Side-chain preferences of a minibinder for a GntR-family regulator

A methionine at the very end of the target chain marked the site, a patch of hydrophobic side chains and exposed backbone bordered by lysines. The target was a GntR-family transcriptional regulator from Bacillota, possibly a single domain of it, and the binder was a helical protein of 93 residues. All structures and binding outcomes described here were predicted by computer, and none was measured.

Target sequence: MIDYKNTSLANQVFAAIEKNILTGVYPAGEPISEPRLSAELGVSRTPIREAITRLEAERLIKQTSSGMIVVGISKKDVEEMYAVKKAMEPYATELAVKNMSAEGLEKLREILEQQEFYVTKSNAEKIKDLDTEFHDIIYSESASPTLESILSPLHHKLMRFRKVSLQFSDRSTQSVEEHKQLFEAIEAGDAQKAKELMAEHVNNACKNIMGGM

Starting binder: SKKELARLRKKLEKLRKELVRVLSELEEYVAKGNKDKKELERIKKEFDKVAKEFEKTLKKFSKYGDSEEVWQFKVTLFASKLVFQELVQAVEQ

The two are predicted to dock like this:
């Protein structure tokens, strides 16, 4: 479905292919090709190729000697992404507190206030979009391009997965309460407490997604 | 046994294809601007029937099946339910 807010054709093509992978129109393990996708979606090869590049980068498909095949979202990959987040995100948060700009703190406050509003509206989708923004500011404020380049793509991929696989294990309200506590520690300049709260937050998210699925 | 797991896997694959088919029927219903309430209810009943059989079969498969396969079937079921629910809400709104 085309949505005026989603902007580029390549993004719309990516979303359509991802949906088809997750719903099993394109089952894991089956071959997929540019000509097939172009014909089925009714779009030219350029947006297809751009979408494929992104799908490969996110490991939803992979190239083999026999062509492209569908991978899907593996349990092992999710486990490994959380292992990296558990190891690194608390440290990135500690650094973010020590480096926090006034602008960064204000952006975190605004995002949290919006999340709290959407809790009152029971809008889990908006809360998840804002979660991505919240974490990205923490990564940016860590002042570590290395940590940001590792953590941001992992978090983005996990949040997209949660958006398409949720319903029976939704933790959006709990996540916002955790963000509130984390923000309070950040605002107080308590780097050690913020580090501990982020470690707990990441662990809770991991338990939720692994237990709910 | 290996034979029982293979039978359950084959059944899940067949039910996955049926989920895809019912989703396609609803997508076509939406795309054509169809307003036939009886046809919508038929599609909803068919989806519920297939989804319930998929869940039942997956529960049996999950006891001894490979954890990555179980995970993929669960993702398929959840994503299919979400897409179906969104399409129905769009029509009924």
């Amino acid at each position: 479905m085309i949505d005026y807010k989603n902007t580029s054709l390549a993004n719309q093509v990516f979303a359509a292919i991802e949906k088809n992978i997750l719903t099993g129109v394109y089952p894991a393990g089956e071959p997929i090709s540019e000509p097939r996708l172009s014909a089925e979606l009714g779009v030219s090869r350029t947006p297809i190729r751009e979408a494929i590049t992104r799908l490969e980068a996110e490991r939803l498909i992979k190239q083999t000697s026999s062509g492209m095949i569908v991978v899907g979202i593996s349990k092992k990959d999710v486990e490994e992404m959380y292992a990296v987040k558990k190891a690194m995100e608390p440290y990135a948060t500690e650094l973010a507190v020590k480096n926090m700009s006034a602008e960064g703190l204000e952006k975190l406050r605004e995002i949290l206030e919006q999340q709290e509003f959407y809790v009152t509206k029971s809008n889990a989708e908006k809360i998840k979009d804002l979660d991505t923004e919240f974490h990205d500011i923490i990564y940016s404020e860590s002042a570590s391009p290395t940590l940001e380049s590792i953590l941001s793509p992992l978090h983005h991929k996990l949040m997209r997965f949660r958006k398409v696989s949720l319903q029976f294990s939704d933790r959006s309200t709990q996540s916002v309460e955790e963000h509130k506590q984390l923000f309070e520690a950040i605002e107080a300049g308590d780097a050690q407490k913020a580090k501990e709260l982020m470690a707990e937050h990441v662990n809770n998210a991991c338990k939720n997604i692994m237990g709910g699925m | 046994s290996k034979k029982e797991l293979a039978r359950l896997r084959k059944k899940l694959e067949k039910l996955r294809k049926e989920l895809v088919r019912v989703l396609s029927e609803l997508e076509e219903y939406v795309a054509k601007g169809n307003k036939d309430k009886k046809e919508l209810e038929r599609i909803k009943k068919e989806f519920d029937k297939v989804a319930k059989e998929f869940e039942k079969t997956l529960k049996k498969f999950s006891k001894y099946g490979d954890s990555e396969e179980v995970w993929q079937f669960k993702v398929t079921l959840f994503a299919s339910k979400l897409v179906f629910q969104e399409l129905v809400q769009a029509v009924e709104q």

In the starting model, the binder's third helix ran past that methionine, Met213, while its first helix lay against the target from Lys19 to Pro27. Each variant was made from the best design so far, the incumbent, and compared with it.

The first variant changed Ala79 to Arg in the third helix, where the alanine rested against target Leu22 and Thr23. Predicted affinity decreased, and the starting design was kept. No reliable pose emerged, but a long, charged side chain probably suited this partly hydrophobic spot less well than a methyl group.

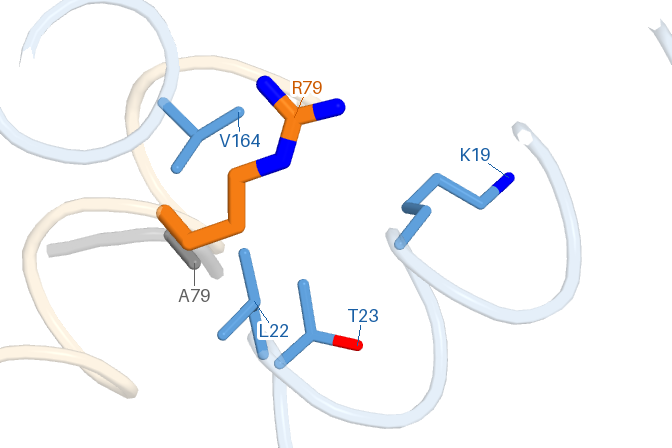
Ala79 to Arg beside target Lys19, Leu22, Thr23 and Val164, with the old side chain in gray, the new one in orange and target residues in blue. Each close-up shows one of several predicted models, with close polar atoms joined by dashes; the description keeps to bonds found in a majority of the models.

Near the start of the same helix, Glu68 to Phe replaced a residue that lay against target Ser74 and Lys75 and hydrogen-bonded to the backbone of Lys75 and Lys76. The calculation strongly disfavored the swap and could not place the binder with confidence. A phenyl ring cannot accept backbone hydrogen bonds as a carboxylate does, which likely accounted for the loss.

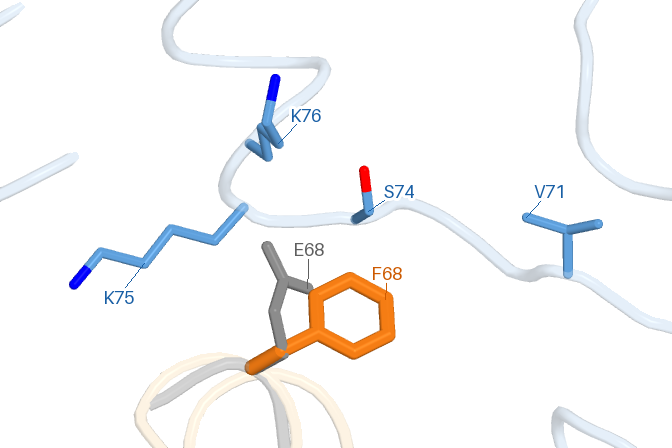
Glu68 to Phe, overlaid on the incumbent's pose, with target Ser74, Lys75 and Lys76.

Ala79 to Ile was combined with Ser80 to Asp, altering both the alanine on target Leu22 and Thr23 and a serine that grazed Thr23. This variant ranked far lower, and its binding mode was uncertain. Crowding at position 79 would fit the earlier arginine result, although the new aspartate could also have been responsible.

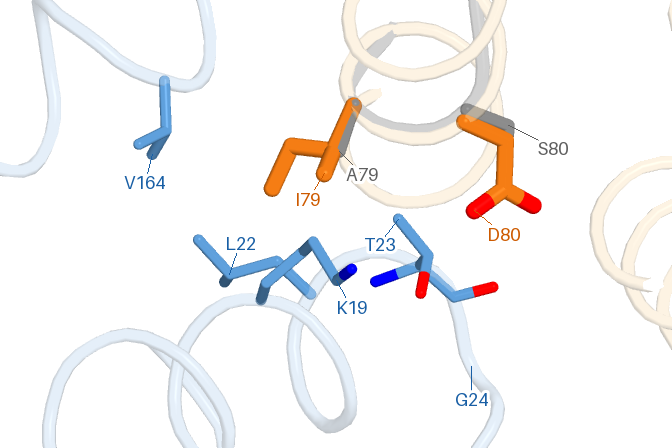
Ala79 to Ile and Ser80 to Asp, superimposed on the incumbent's pose near target Lys19, Leu22 and Thr23.

Gln72 to Arg and Lys74 to Glu were made together in the third helix. The glutamine had hydrogen-bonded to the backbone of target Ile73, and the lysine to that of Met213, against which it also rested. Predicted binding was greatly reduced, with no dependable structure to inspect. Glutamate cannot replace lysine as a hydrogen-bond donor, and arginine may have been too long for the glutamine's place, but the two effects could not be separated.

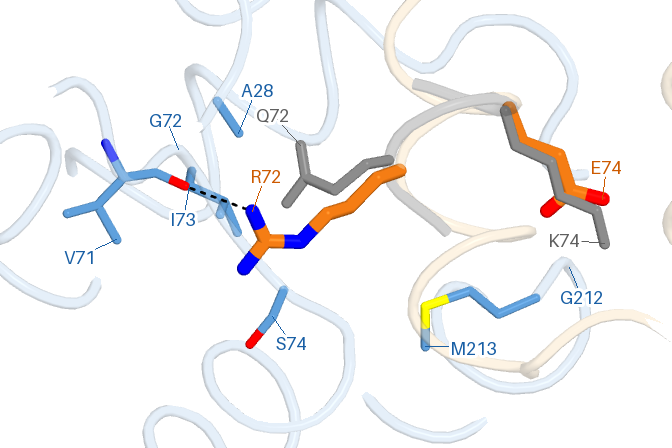
Gln72 to Arg and Lys74 to Glu, with target Ala28, Ile73 and Met213.

Trp71 to Ala shortened a third-helix residue that sat among target Ser74, Lys75, Val78, Phe161, Met210 and Met213 and hydrogen-bonded to the backbone of Ile73. Predicted affinity fell sharply, and the binder had no well-defined position. The indole apparently served as an anchor, offering a broad nonpolar face and a hydrogen-bond donor that a methyl group could not supply.

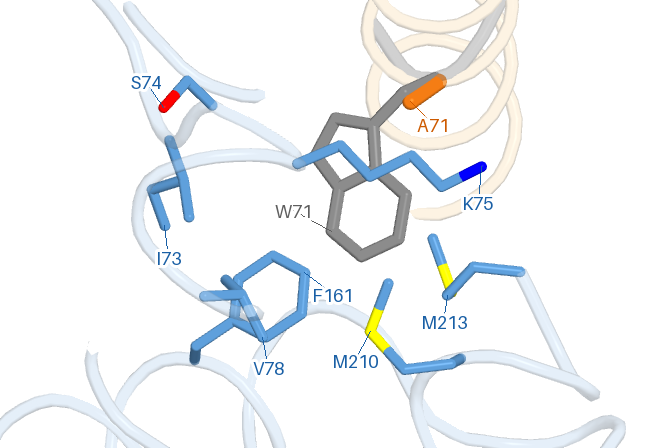
Trp71 to Ala, laid onto the incumbent's pose among target Ile73, Val78, Phe161, Met210 and Met213.

In the first helix, Val20 to Ala trimmed a side chain in contact with target Val25. Predicted binding was essentially unchanged, and the starting design remained the incumbent. The alanine only brushed Val25, and binder Phe78 lost its contact with target Phe168, suggesting that neither contact contributed much.

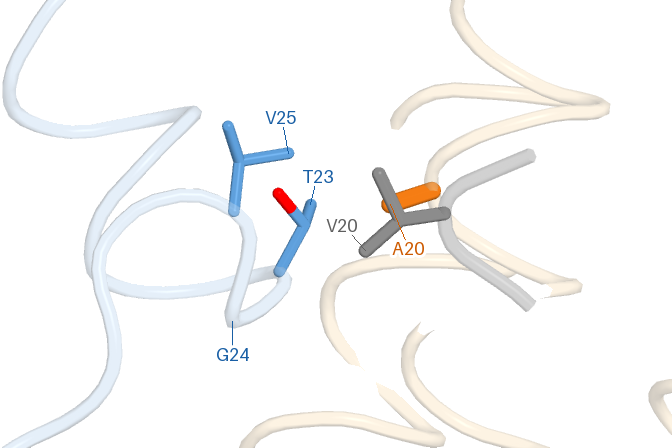
Val20 to Ala opposite target Thr23, Gly24 and Val25.

The next variant paired Ser62 to Lys with Phe78 to Met. The serine, in the second helix, had no consistent target contact, whereas the phenylalanine, in the third, leaned on target Phe168 and Met213. The pair ranked higher and was carried forward. Met78 kept both contacts and added target Ser165, while Lys62 just reached Met213. Binder Glu86 also came close to the like-charged target Glu125. A flexible methionine may have followed the surface better than a rigid ring, though neither swap was tested alone.

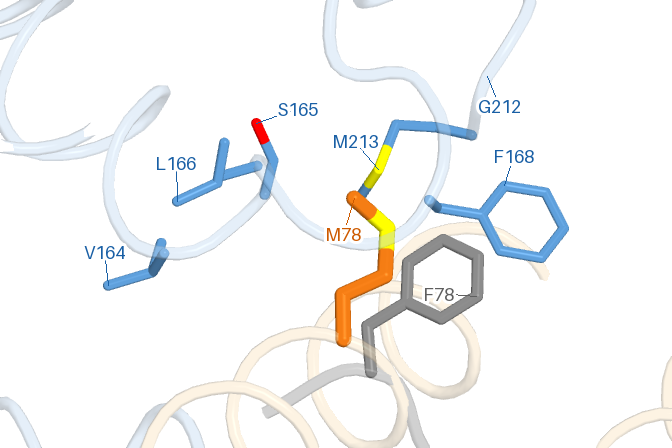
Phe78 to Met beside target Ser165, Phe168 and Met213.

Ser67 to Glu, Trp71 to Asp and Ser80 to Lys were then introduced into the third helix. The serines had lightly touched target Lys75 and Thr23, respectively, and the tryptophan had occupied the patch around Val78, Phe161 and Met210. The combination was predicted to be very harmful and gave no trustworthy pose. Given the alanine result at position 71, losing the indole was probably enough, and a carboxylate would be poorly accommodated in those nonpolar surroundings.

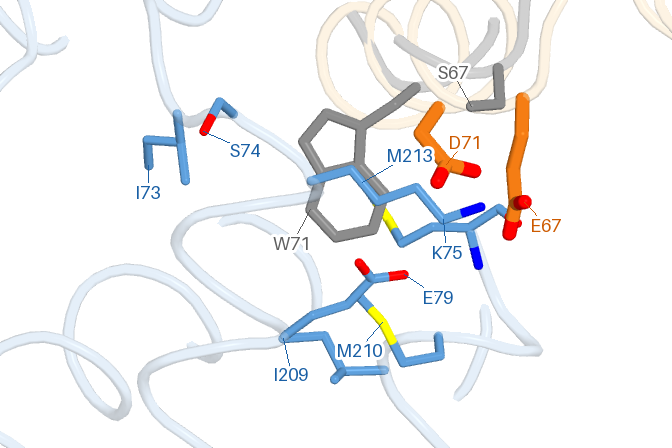
Trp71 to Asp and Ser67 to Glu, overlaid on the incumbent's pose with target Ile73, Lys75, Met210 and Met213.

Leu82 to Gly removed a third-helix side chain that, in the incumbent, only skimmed target Lys163, Val164 and Gln167. Predicted affinity increased, and this variant became the incumbent. The glycine made only marginal contact with Val164 and Gln167, so the contacts did not explain the gain. One possibility was that a poorly buried leucine had been a liability at this largely polar edge.

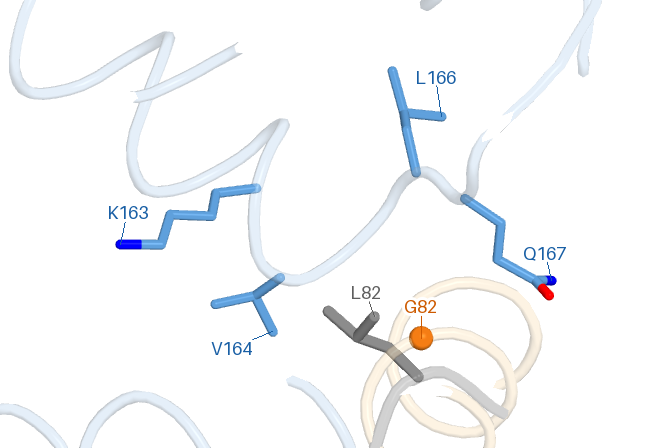
Leu82 to Gly near target Lys163, Val164 and Gln167.

Ser67 to Glu returned alongside Arg21 to Lys in the first helix and Ala90 to Lys in the third. The serine by now hydrogen-bonded to target Lys75, and the other two residues had no persistent contact. Predicted binding improved, and all three swaps were retained. Glu67 formed a salt bridge with Lys75, while neither new lysine engaged the target. The charge pair was the most plausible cause, although it was not isolated.

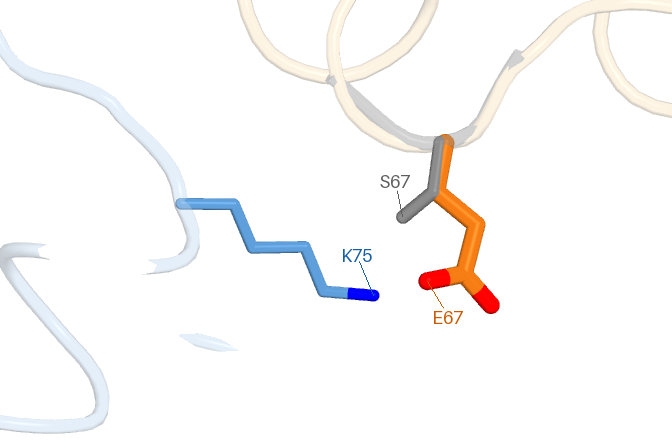
Ser67 to Glu with target Lys75.

Glu13 to Asn removed a negative charge from a first-helix position with no stable target contact. The calculation favored this variant, which took over as incumbent. The asparagine made no lasting contact either, leaving the improvement without an explanation at the interface.

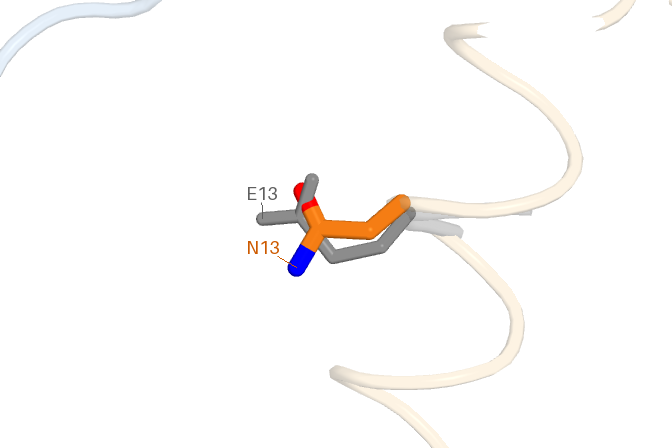
Glu13 to Asn, with no target residue near enough to draw.

Glu68 to Asp and Val83 to Ala shortened two third-helix side chains: the glutamate bonded to the backbone of target Lys75 and Lys76, and the valine resting on target Lys19. The variant ranked lower and was set aside. Asp68 lost the hydrogen bonds and scarcely reached Lys75, Ala83 only grazed Lys19 and Thr23, and binder Gln85 no longer lay against target Gln167. Since aspartate preserved the charge, reach may have mattered at position 68, but the smaller residue at 83 could have shared the blame.

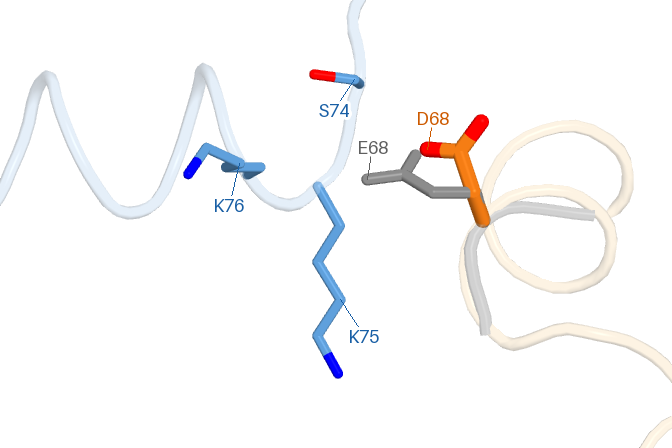
Glu68 to Asp beside target Ser74, Lys75 and Lys76.

Glu55 to Lys reversed a charge in the second helix, at a residue with no regular partner on the target. It was predicted to be harmless but brought no gain and was not kept. The lysine likewise stayed out of the interface, which probably explained the indifference.

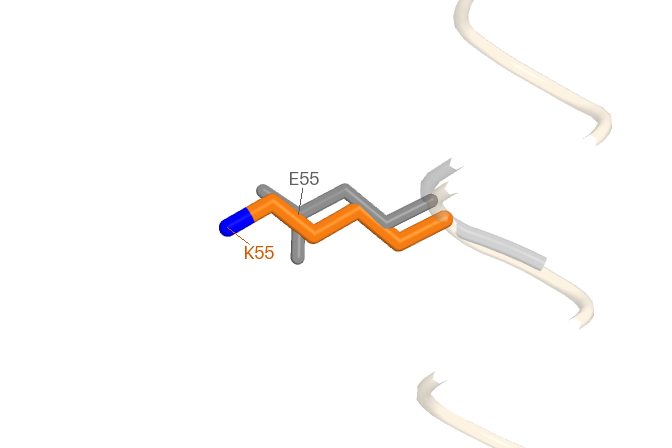
Glu55 to Lys, with no target residue within drawing distance.

Met78 to Gln put a polar side chain of similar length where methionine contacted target Ser165 and Met213. The ranking hardly moved, so methionine stayed. Glutamine touched Val164, Ser165 and Met213 only lightly, implying that close hydrophobic packing was dispensable here and that either flexible side chain could serve.

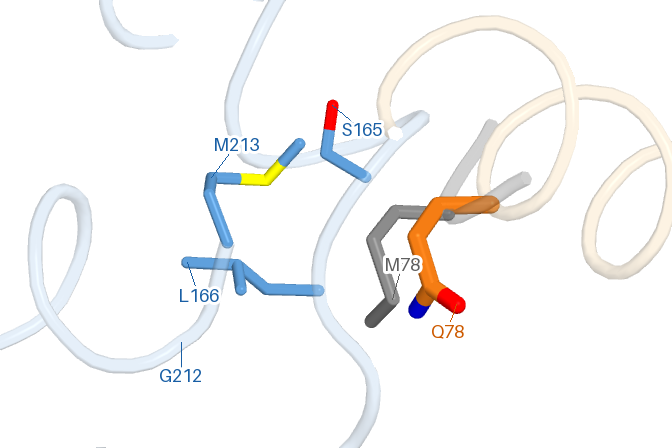
Met78 to Gln near target Ser165, Leu166 and Met213.

Gly82 to Lys restored a side chain where glycine had made glancing contact with target Val164 and Gln167. Predicted affinity stayed about level, and the incumbent kept its glycine. Lys82 formed a salt bridge with target Glu125. Elsewhere, binder Trp71 traded contacts with target Ser74 and Phe161 for Leu166 and Ile209, binder Gln72 gained a hydrogen bond to the backbone of target Val71, and binder Glu68 lost its bond to target Lys76. These changes may have cancelled out, and the tolerance of lysine argued against size alone as leucine's drawback.

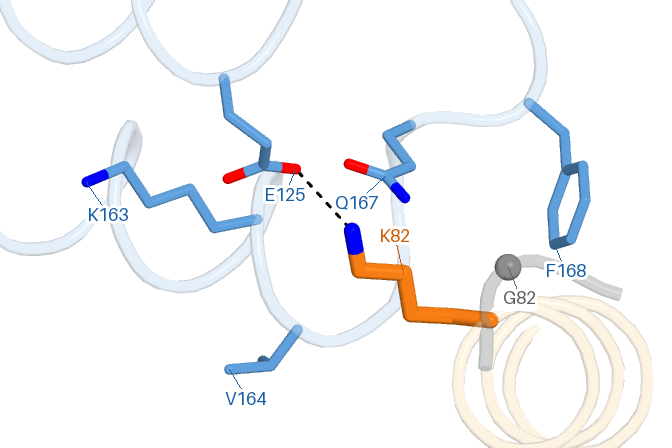
Gly82 to Lys with target Glu125, Val164 and Gln167.

The best design overall was therefore the one that arose with Glu13 to Asn. It also carried Arg21 to Lys, Ser62 to Lys, Ser67 to Glu, Phe78 to Met, Leu82 to Gly and Ala90 to Lys. It ranked far above the start, and its interface was predicted with confidence.

Final binder: SKKELARLRKKLNKLRKELVKVLSELEEYVAKGNKDKKELERIKKEFDKVAKEFEKTLKKFKKYGDEEEVWQFKVTLMASKGVFQELVQKVEQ

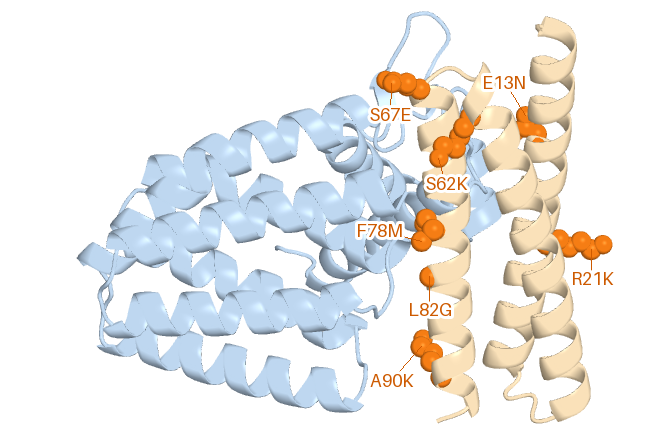
The final complex, with the target in pale blue, the binder in pale orange and side chains that differ from the start as orange spheres.

Taken together, the predictions favored an interface carried by the binder's third helix. The clearest preferences were for tryptophan at 71, against the target's hydrophobic patch, and glutamate at 68, reaching the backbone of target Lys75 and Lys76. A small residue was preferred at 79, facing target Leu22 and Thr23. Evidence from combined swaps also supported keeping the hydrogen-bonding Gln72 and Lys74 and placing a glutamate at 67 opposite target Lys75. Position 78 accepted methionine or glutamine, and position 82 accepted glycine or lysine, with leucine less favored. In the first helix, Arg16 and Glu27 made polar contacts that were never tested, while Val20 could be trimmed without evident cost. The changes the predictions argued against were removing the indole at 71, enlarging 79, and giving up hydrogen bonds to the target's backbone without compensation.